# Fitting a minibinder to Mediator subunit 31

How can a helical binder grip a surface that mixes greasy side chains, charges and a stretch of loop? It has to cover the hydrocarbon without leaving polar groups stranded. That was the problem for a 93-residue minibinder against Mediator of RNA polymerase II transcription subunit 31, from Apansporoblastina.

Target sequence: MSDQSSQFEKDLEFIQLLCNPDYIRWLFNKNYFANKAFVEYLNYLKYFKDKKYKLFLLYPQSIKILDILCEENIEEKLIKEEFYNELKETQILLWRNRMTN

Starting binder: SEEERKRALREASEAKVRELREILARLRAQGGDYSKAEVAAAAQEVVAAMKLIMRALLAGGDDDDDSEVNQELKSLYAQLRDLIYGFEALLNN

A model of the two together, with the target as the first chain:
């Protein structure tokens, strides 16, 4: 239990870091998306779609970003700077909408 | 017992939510001349409270997700999440 609770907390922290386009760019520049184990870990994190675990997300859009990062040919999108710019603009808009409610 | 600990946590969390709501309201009323460090410290208190609730809900293991105390703890978690959004808005202002 203690080690599994620590893994859940690490997973929770990591999936929400994916809302930061600069962090995604850093992962790409370090070649993480070419690593099969990393891609398998991203797919494993889809367990956060379960209502029981989704509850704990500060940034529910993390799940949508995760799905994007698991797409085939994602590396072709990650080369393009407009990917990171569009993601950044989406995060700003979601943050503003959350603050008005 | 686990249930006694969860009820004590609920009571403590309810008090913390009221305290942090008062802090947020006071900081909002200061017209923009508030300490960003005070806002950040309050946000950290919200996160700490959220972690206690998260760990309590996960430690139960199985399935009393429908229990009354679990539903109350989930509601308090959501209220704390709204508070973190409020403090984040002050940090960005």
């Amino acid at each position: 239990m203690s080690d599994q609770s620590s893994q859940f907390e690490k997973d929770l922290e990591f999936i929400q870091l994916l809302c930061n386009p600069d962090y995604i760019r850093w992962l790409f520049n370090k070649n993480y998306f070419a690593n099969k184990a990393f891609v398998e870990y991203l797919n494993y994190l889809k367990y956060f779609k379960d209502k029981k675990y989704k509850l704990f997300l500060l940034y529910p859009q993390s799940i949508k970003i995760l799905d994007i990062l698991c797409e085939e040919n994602i590396e072709e999108k990650l080369i393009k700077e407009e990917f990171y710019n569009e993601l950044k603009e989406t995060q700003i808009l979601l943050w503003r909408n959350r603050m008005t409610n | 017992s686990e249930e006694e600990r969860k009820r004590a946590l609920r009571e403590a969390s309810e008090a913390k939510v009221r305290e942090l709501r008062e802090i947020l309201a006071r900081l909002r009323a200061q017209g923009g001349d508030y300490s960003k460090a005070e806002v950040a410290a309050a946000a950290q208190e919200v996160v700490a409270a959220m972690k206690l609730i998260m760990r309590a809900l996960l430690a139960g293991g199985d399935d009393d997700d429908d229990s009354e105390v679990n539903q109350e703890l989930k509601s308090l978690y959501a209220q704390l999440r709204d508070l973190i959004y409020g403090f984040e808005a002050l940090l960005n202002n």

The binder's second helix faced target F8, E9 and F56, while its fourth ran past the target's L57–Y59 loop toward W95, R98 and M99. All structures and effects on binding here were computed, not measured. Each round was compared with the parent, the best design up to that point.

## Round 1: Positions 55 and 92

Mutating R to Y at position 55 and N to K at position 92 ranked lower. Binder R55's salt bridge to target E9 became a hydrogen bond, and binder M54 lost its packing on E9. The new lysine rested against target W95, which the asparagine had only grazed.

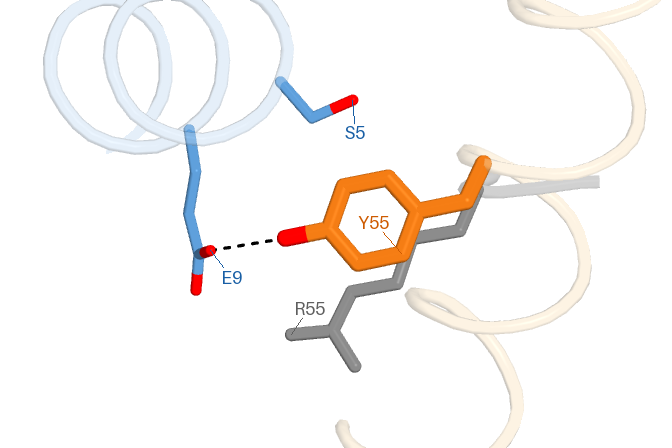
R to Y at position 55 near target S5 and E9, with the old side chain gray, the new one orange and target residues blue. Dashes in these pictures mark polar contacts in a single prediction; the discussion ignores those that don't recur across predictions.

## Round 2: Position 92

N to L at position 92 was predicted to be tolerated, leaving the parent in place. Leucine packed against target W95, but the closer contact brought no clear gain.

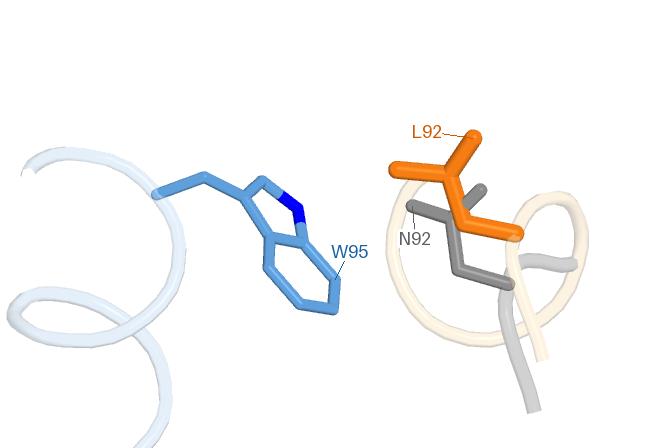
N to L at position 92, beside target W95.

## Round 3: Position 54

M to G at position 54 ranked far lower, with no reliable binding pose. Methionine had covered target F8, E9 and F56. Glycine probably left that patch bare, and it also tends to destabilize helices.

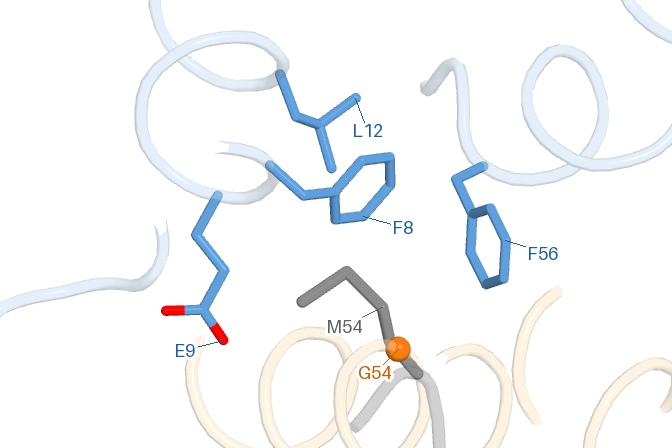
M to G at position 54, with target F8, E9, L12 and F56.

## Round 4: Position 55

On its own, R to Y at position 55 was predicted to be damaging. Tyrosine hydrogen-bonded to and packed against target E9, while binder M54 again lost that contact. A neutral hydroxyl was apparently a poor substitute for a positive charge beside this glutamate.

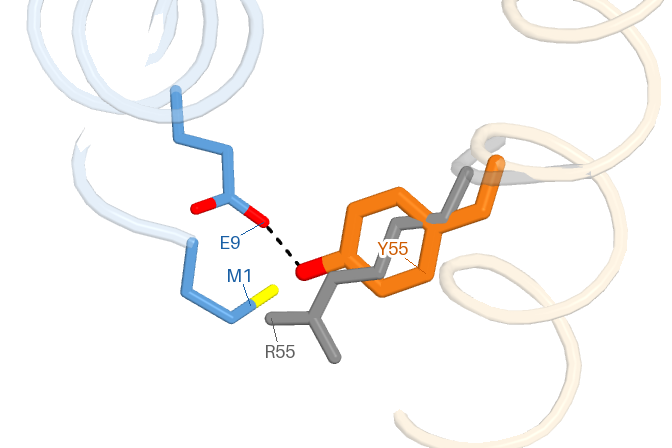
R to Y at position 55, with target M1 and E9.

## Round 5: Position 89

The ranking hardly moved with A to M at position 89, and the parent stayed. Alanine had nestled against target W95 and M99, whereas the longer methionine only brushed W95.

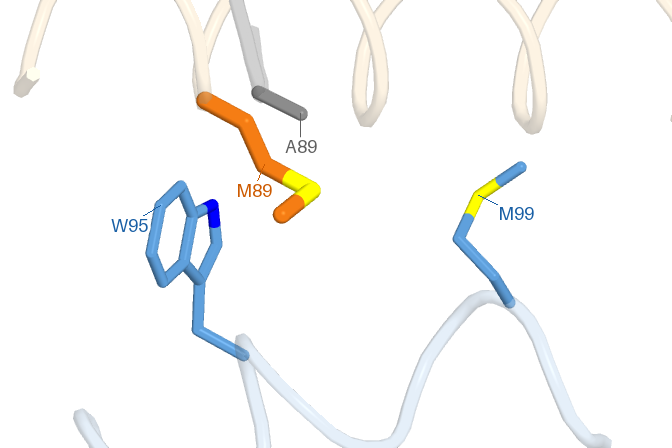
A to M at position 89, near target W95 and M99.

## Round 6: Positions 54 and 88

M to K at position 54, together with E to L at position 88, ranked far lower and gave no dependable pose. Lysine put a charge where methionine had met target F8 and F56, and leucine could not keep glutamate's hydrogen bond to target Y59. Either or both could have been responsible.

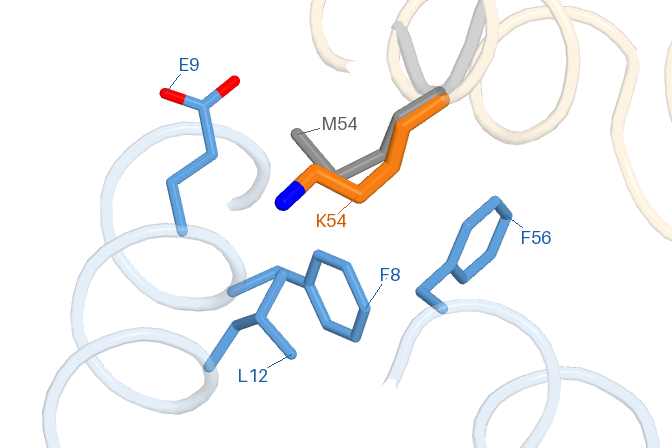
M to K at position 54, laid onto the parent's pose, with target F8, E9, L12 and F56.

## Round 7: Positions 58 and 77

Combining L to V at position 58 with Y to Q at position 77 was predicted to be severely damaging, and the pose became uncertain. Binder L58 had sat against target F8, Y53 and F56, while binder Y77 had packed on F56 and hydrogen-bonded to its backbone. Both replacements offered less nonpolar surface, a plausible cause.

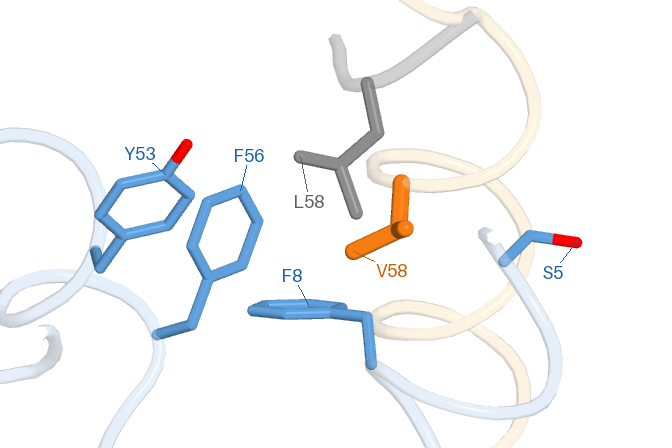
L to V at position 58, with target S5, F8, Y53 and F56.

## Round 8: Position 84

I to M at position 84 ranked higher and became the new parent. Isoleucine had scarcely reached target L58, but methionine packed against it. The longer, unbranched side chain probably closed a gap beside the loop.

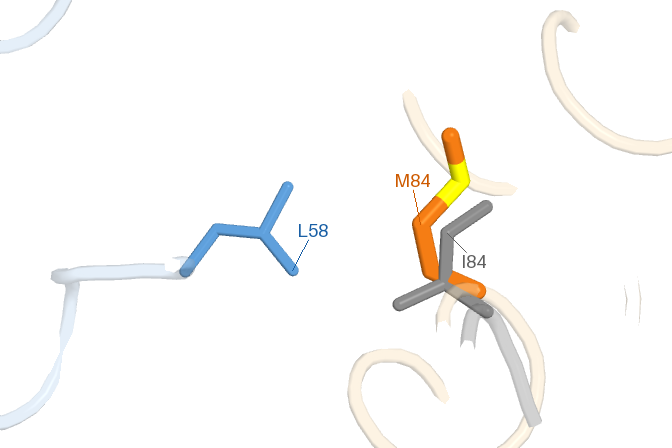
I to M at position 84, beside target L58.

## Round 9: Position 54

M to R at position 54 was predicted to be advantageous and was carried forward. Arginine gave up methionine's contact with target F8, but kept F56, reached L12 and formed a salt bridge with E9. Binder R55 lost its own bridge to E9, and binder K51 now packed against that glutamate.

Arginine seemed to serve both needs of this patch, with a hydrocarbon stem for packing and a charged tip for pairing. Lysine has similar features, but round 6 never tested it alone.

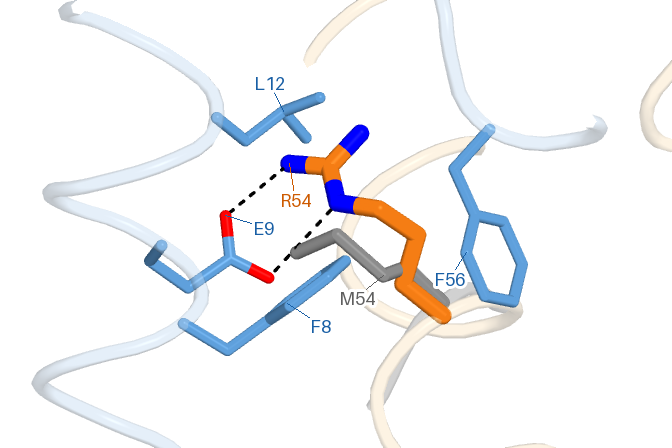
M to R at position 54, with target F8, E9, L12 and F56.

## Round 10: Positions 30 and 63

Q to M at position 30 and D to E at position 63 ranked level with the parent and were not kept. Neither position had lasting contact with the target, before or after.

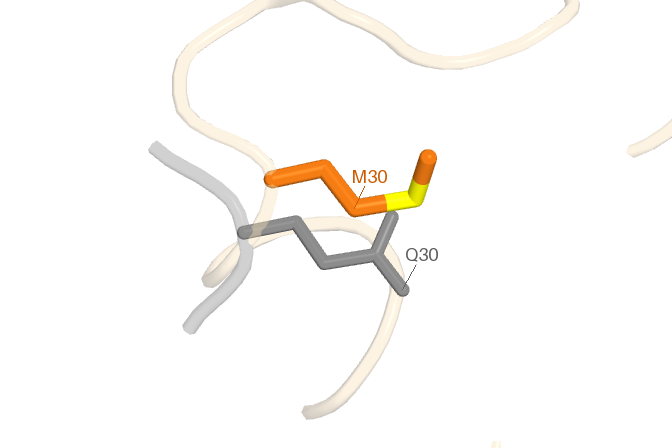
Q to M at position 30, with no target residue close enough to draw.

## Round 11: Position 77

With Y to W at position 77, the design ranked far lower. Tryptophan still packed on target L55 and F56, but lost tyrosine's hydrogen bond to the F56 backbone. Binder R81's bond to the target L55 backbone also disappeared, as did binder K51's contact with target E9. Aromatic bulk apparently could not replace a well-placed hydroxyl.

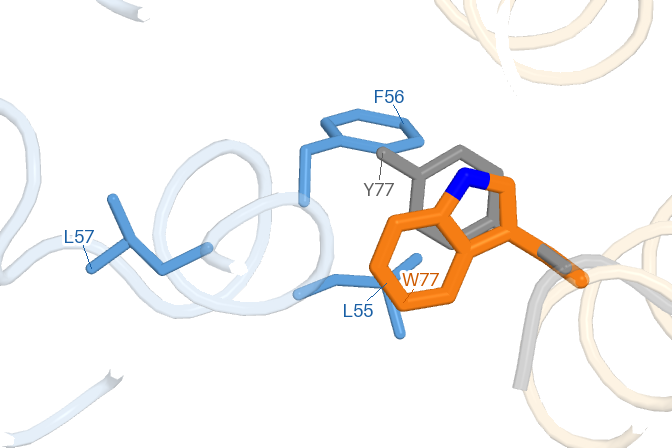
Y to W at position 77, with target L55, F56 and L57.

## Round 12: Position 57

L to E at position 57 was predicted to be highly damaging, with no convincing pose. The binder's leucine had lain against target F56. Burying a carboxylate against that ring would likely cost water contacts without supplying a charged partner.

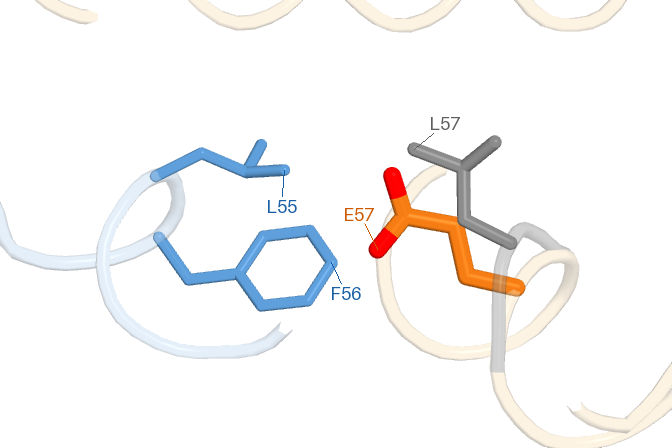
L to E at position 57, laid onto the parent's pose, with target L55 and F56.

## Round 13: Position 81

R to W at position 81 ranked far lower and yielded no trustworthy pose. Arginine had hydrogen-bonded to the backbone of target L55 and packed on target L58. The broad, rigid indole may have been unable to fit there and keep that bond.

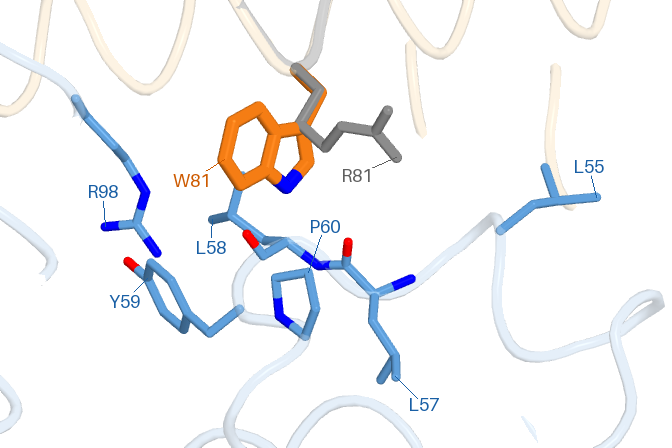
R to W at position 81, laid onto the parent's pose, with target L55, L57, L58, Y59, P60 and R98.

## Round 14: Positions 58 and 77

L to E at position 58 plus Y to H at position 77 ranked far lower, leaving the pose unresolved. Glutamate brought charge to leucine's place among target F8, Y53 and F56, while histidine lacked tyrosine's reach toward the F56 backbone. As in round 7, the two effects could not be separated.

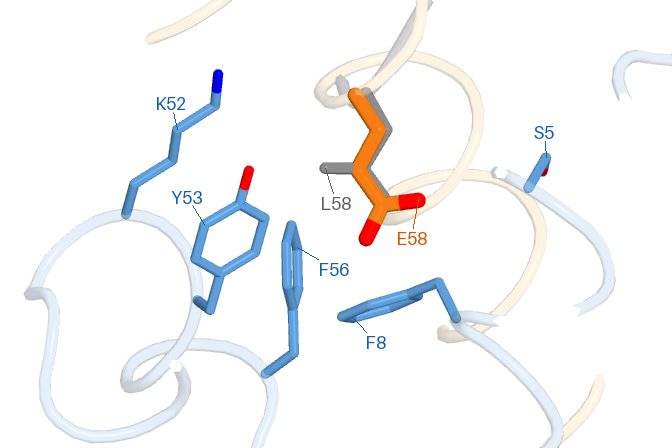
L to E at position 58, laid onto the parent's pose, with target S5, F8, K52, Y53 and F56.

## Round 15: Position 88

E to Q at position 88 was predicted to be tolerated, and the parent was retained. Glutamine lost the packing on target Y59 but preserved the hydrogen bond, suggesting that the negative charge was dispensable.

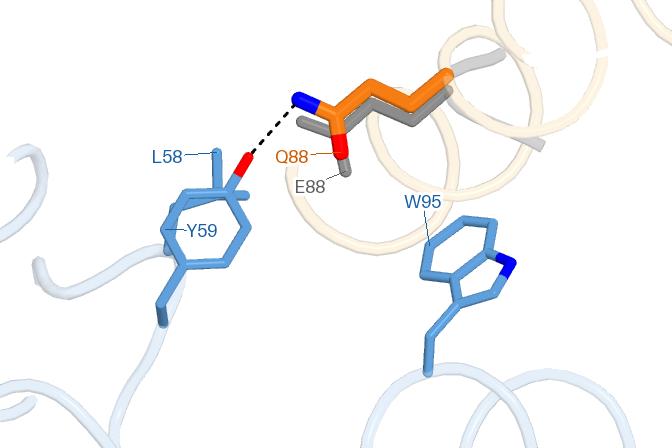
E to Q at position 88, with target L58, Y59 and W95.

## Round 16: Position 85

Mutating Y to Q at position 85 ranked lower. Glutamine still touched target R98, but lost both the packing on target L58 and the hydrogen bond to its backbone. Tyrosine's ring and reach probably let it do both jobs.

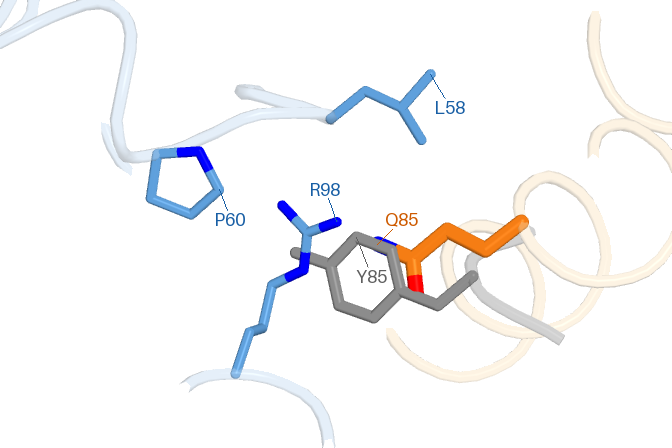
Y to Q at position 85, with target L58, P60 and R98.

## Round 17: Positions 47 and 81

V to K at position 47 with R to Q at position 81 ranked higher, and both entered the parent. Position 47 had no persistent target contact either way. Glutamine kept arginine's contacts with target L55 and L58 and added a hydrogen bond to the backbone of target L57.

Binder D82 gained a salt bridge to target R98, and binder Y85 added packing on target Y59 and M99, though binder Y77 left target L55. A compact amide may have suited the loop better, but neither mutation was tested alone.

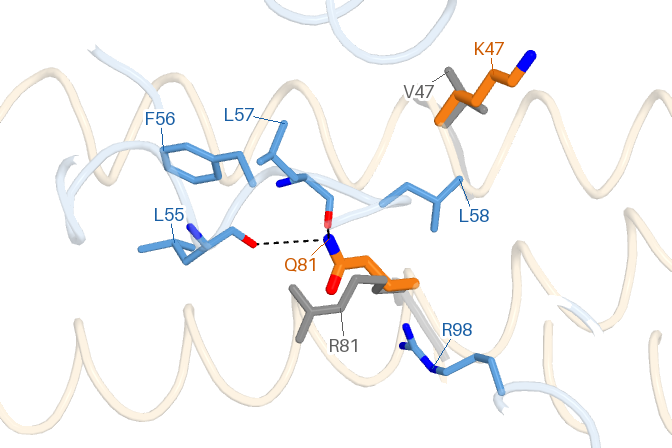
R to Q at position 81 and V to K at position 47, with target L55, F56, L57, L58 and R98.

## Round 18: Positions 57 and 58

L to F at position 57 with L to P at position 58 was predicted to be severely damaging. Phenylalanine kept the contact with target F56, but proline merely skimmed Y53, where leucine had packed against target F8, K52, Y53 and F56.

The pose shifted, bringing binder R54 and A59 against target E9 and F8 respectively, and taking binder Y85 off target W95. Proline's tendency to disrupt helices made it the likelier cause, though it was not isolated.

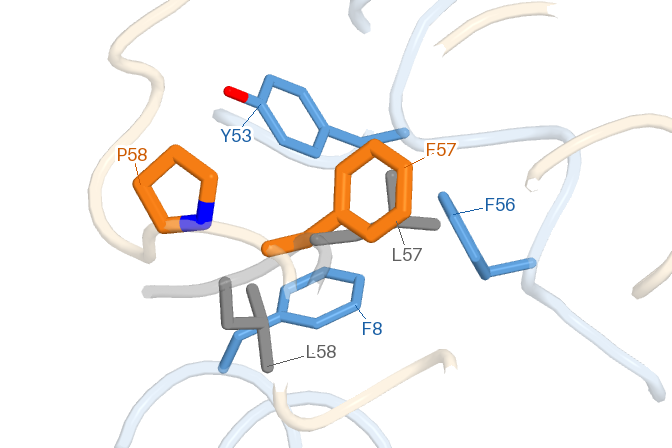
L to F at position 57 and L to P at position 58, with the old binder laid onto the new pose and target F8, Y53 and F56 drawn.

## The resulting design

The best design came from round 17. It carried V to K at position 47, M to R at position 54, R to Q at position 81 and I to M at position 84. It ranked far higher than the start, with a confidently predicted interface.

Final binder: SEEERKRALREASEAKVRELREILARLRAQGGDYSKAEVAAAAQEVKAAMKLIRRALLAGGDDDDDSEVNQELKSLYAQLQDLMYGFEALLNN

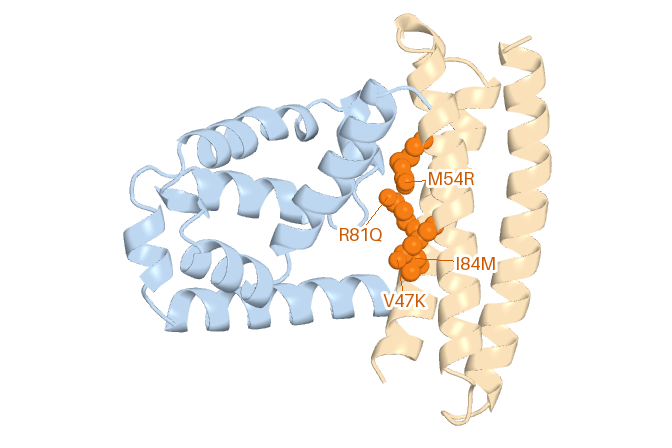
The final complex, with the target pale blue, the binder pale orange and side chains that differ from the start as orange spheres.

## What this target wants

On the binder's second helix, the predictions favored leucines at positions 57 and 58 against the target's aromatic patch around F56. They also favored a positive partner for target E9, best supplied by arginine at binder position 54.

On the fourth helix, they favored side chains that both pack and hydrogen-bond to the target's backbone: tyrosines at positions 77 and 85, and glutamine at 81, tested only alongside lysine at 47. Methionine at 84 added packing on target L58. Binder position 88 accepted either glutamate or glutamine, while larger nonpolar residues at 89 or 92 earned nothing clear.

The predictions argued against glycine at binder position 54, glutamate at 57, and tryptophan at 77 or 81. Valine, glutamate and proline at 58 also looked risky, although each was tried only with a second mutation.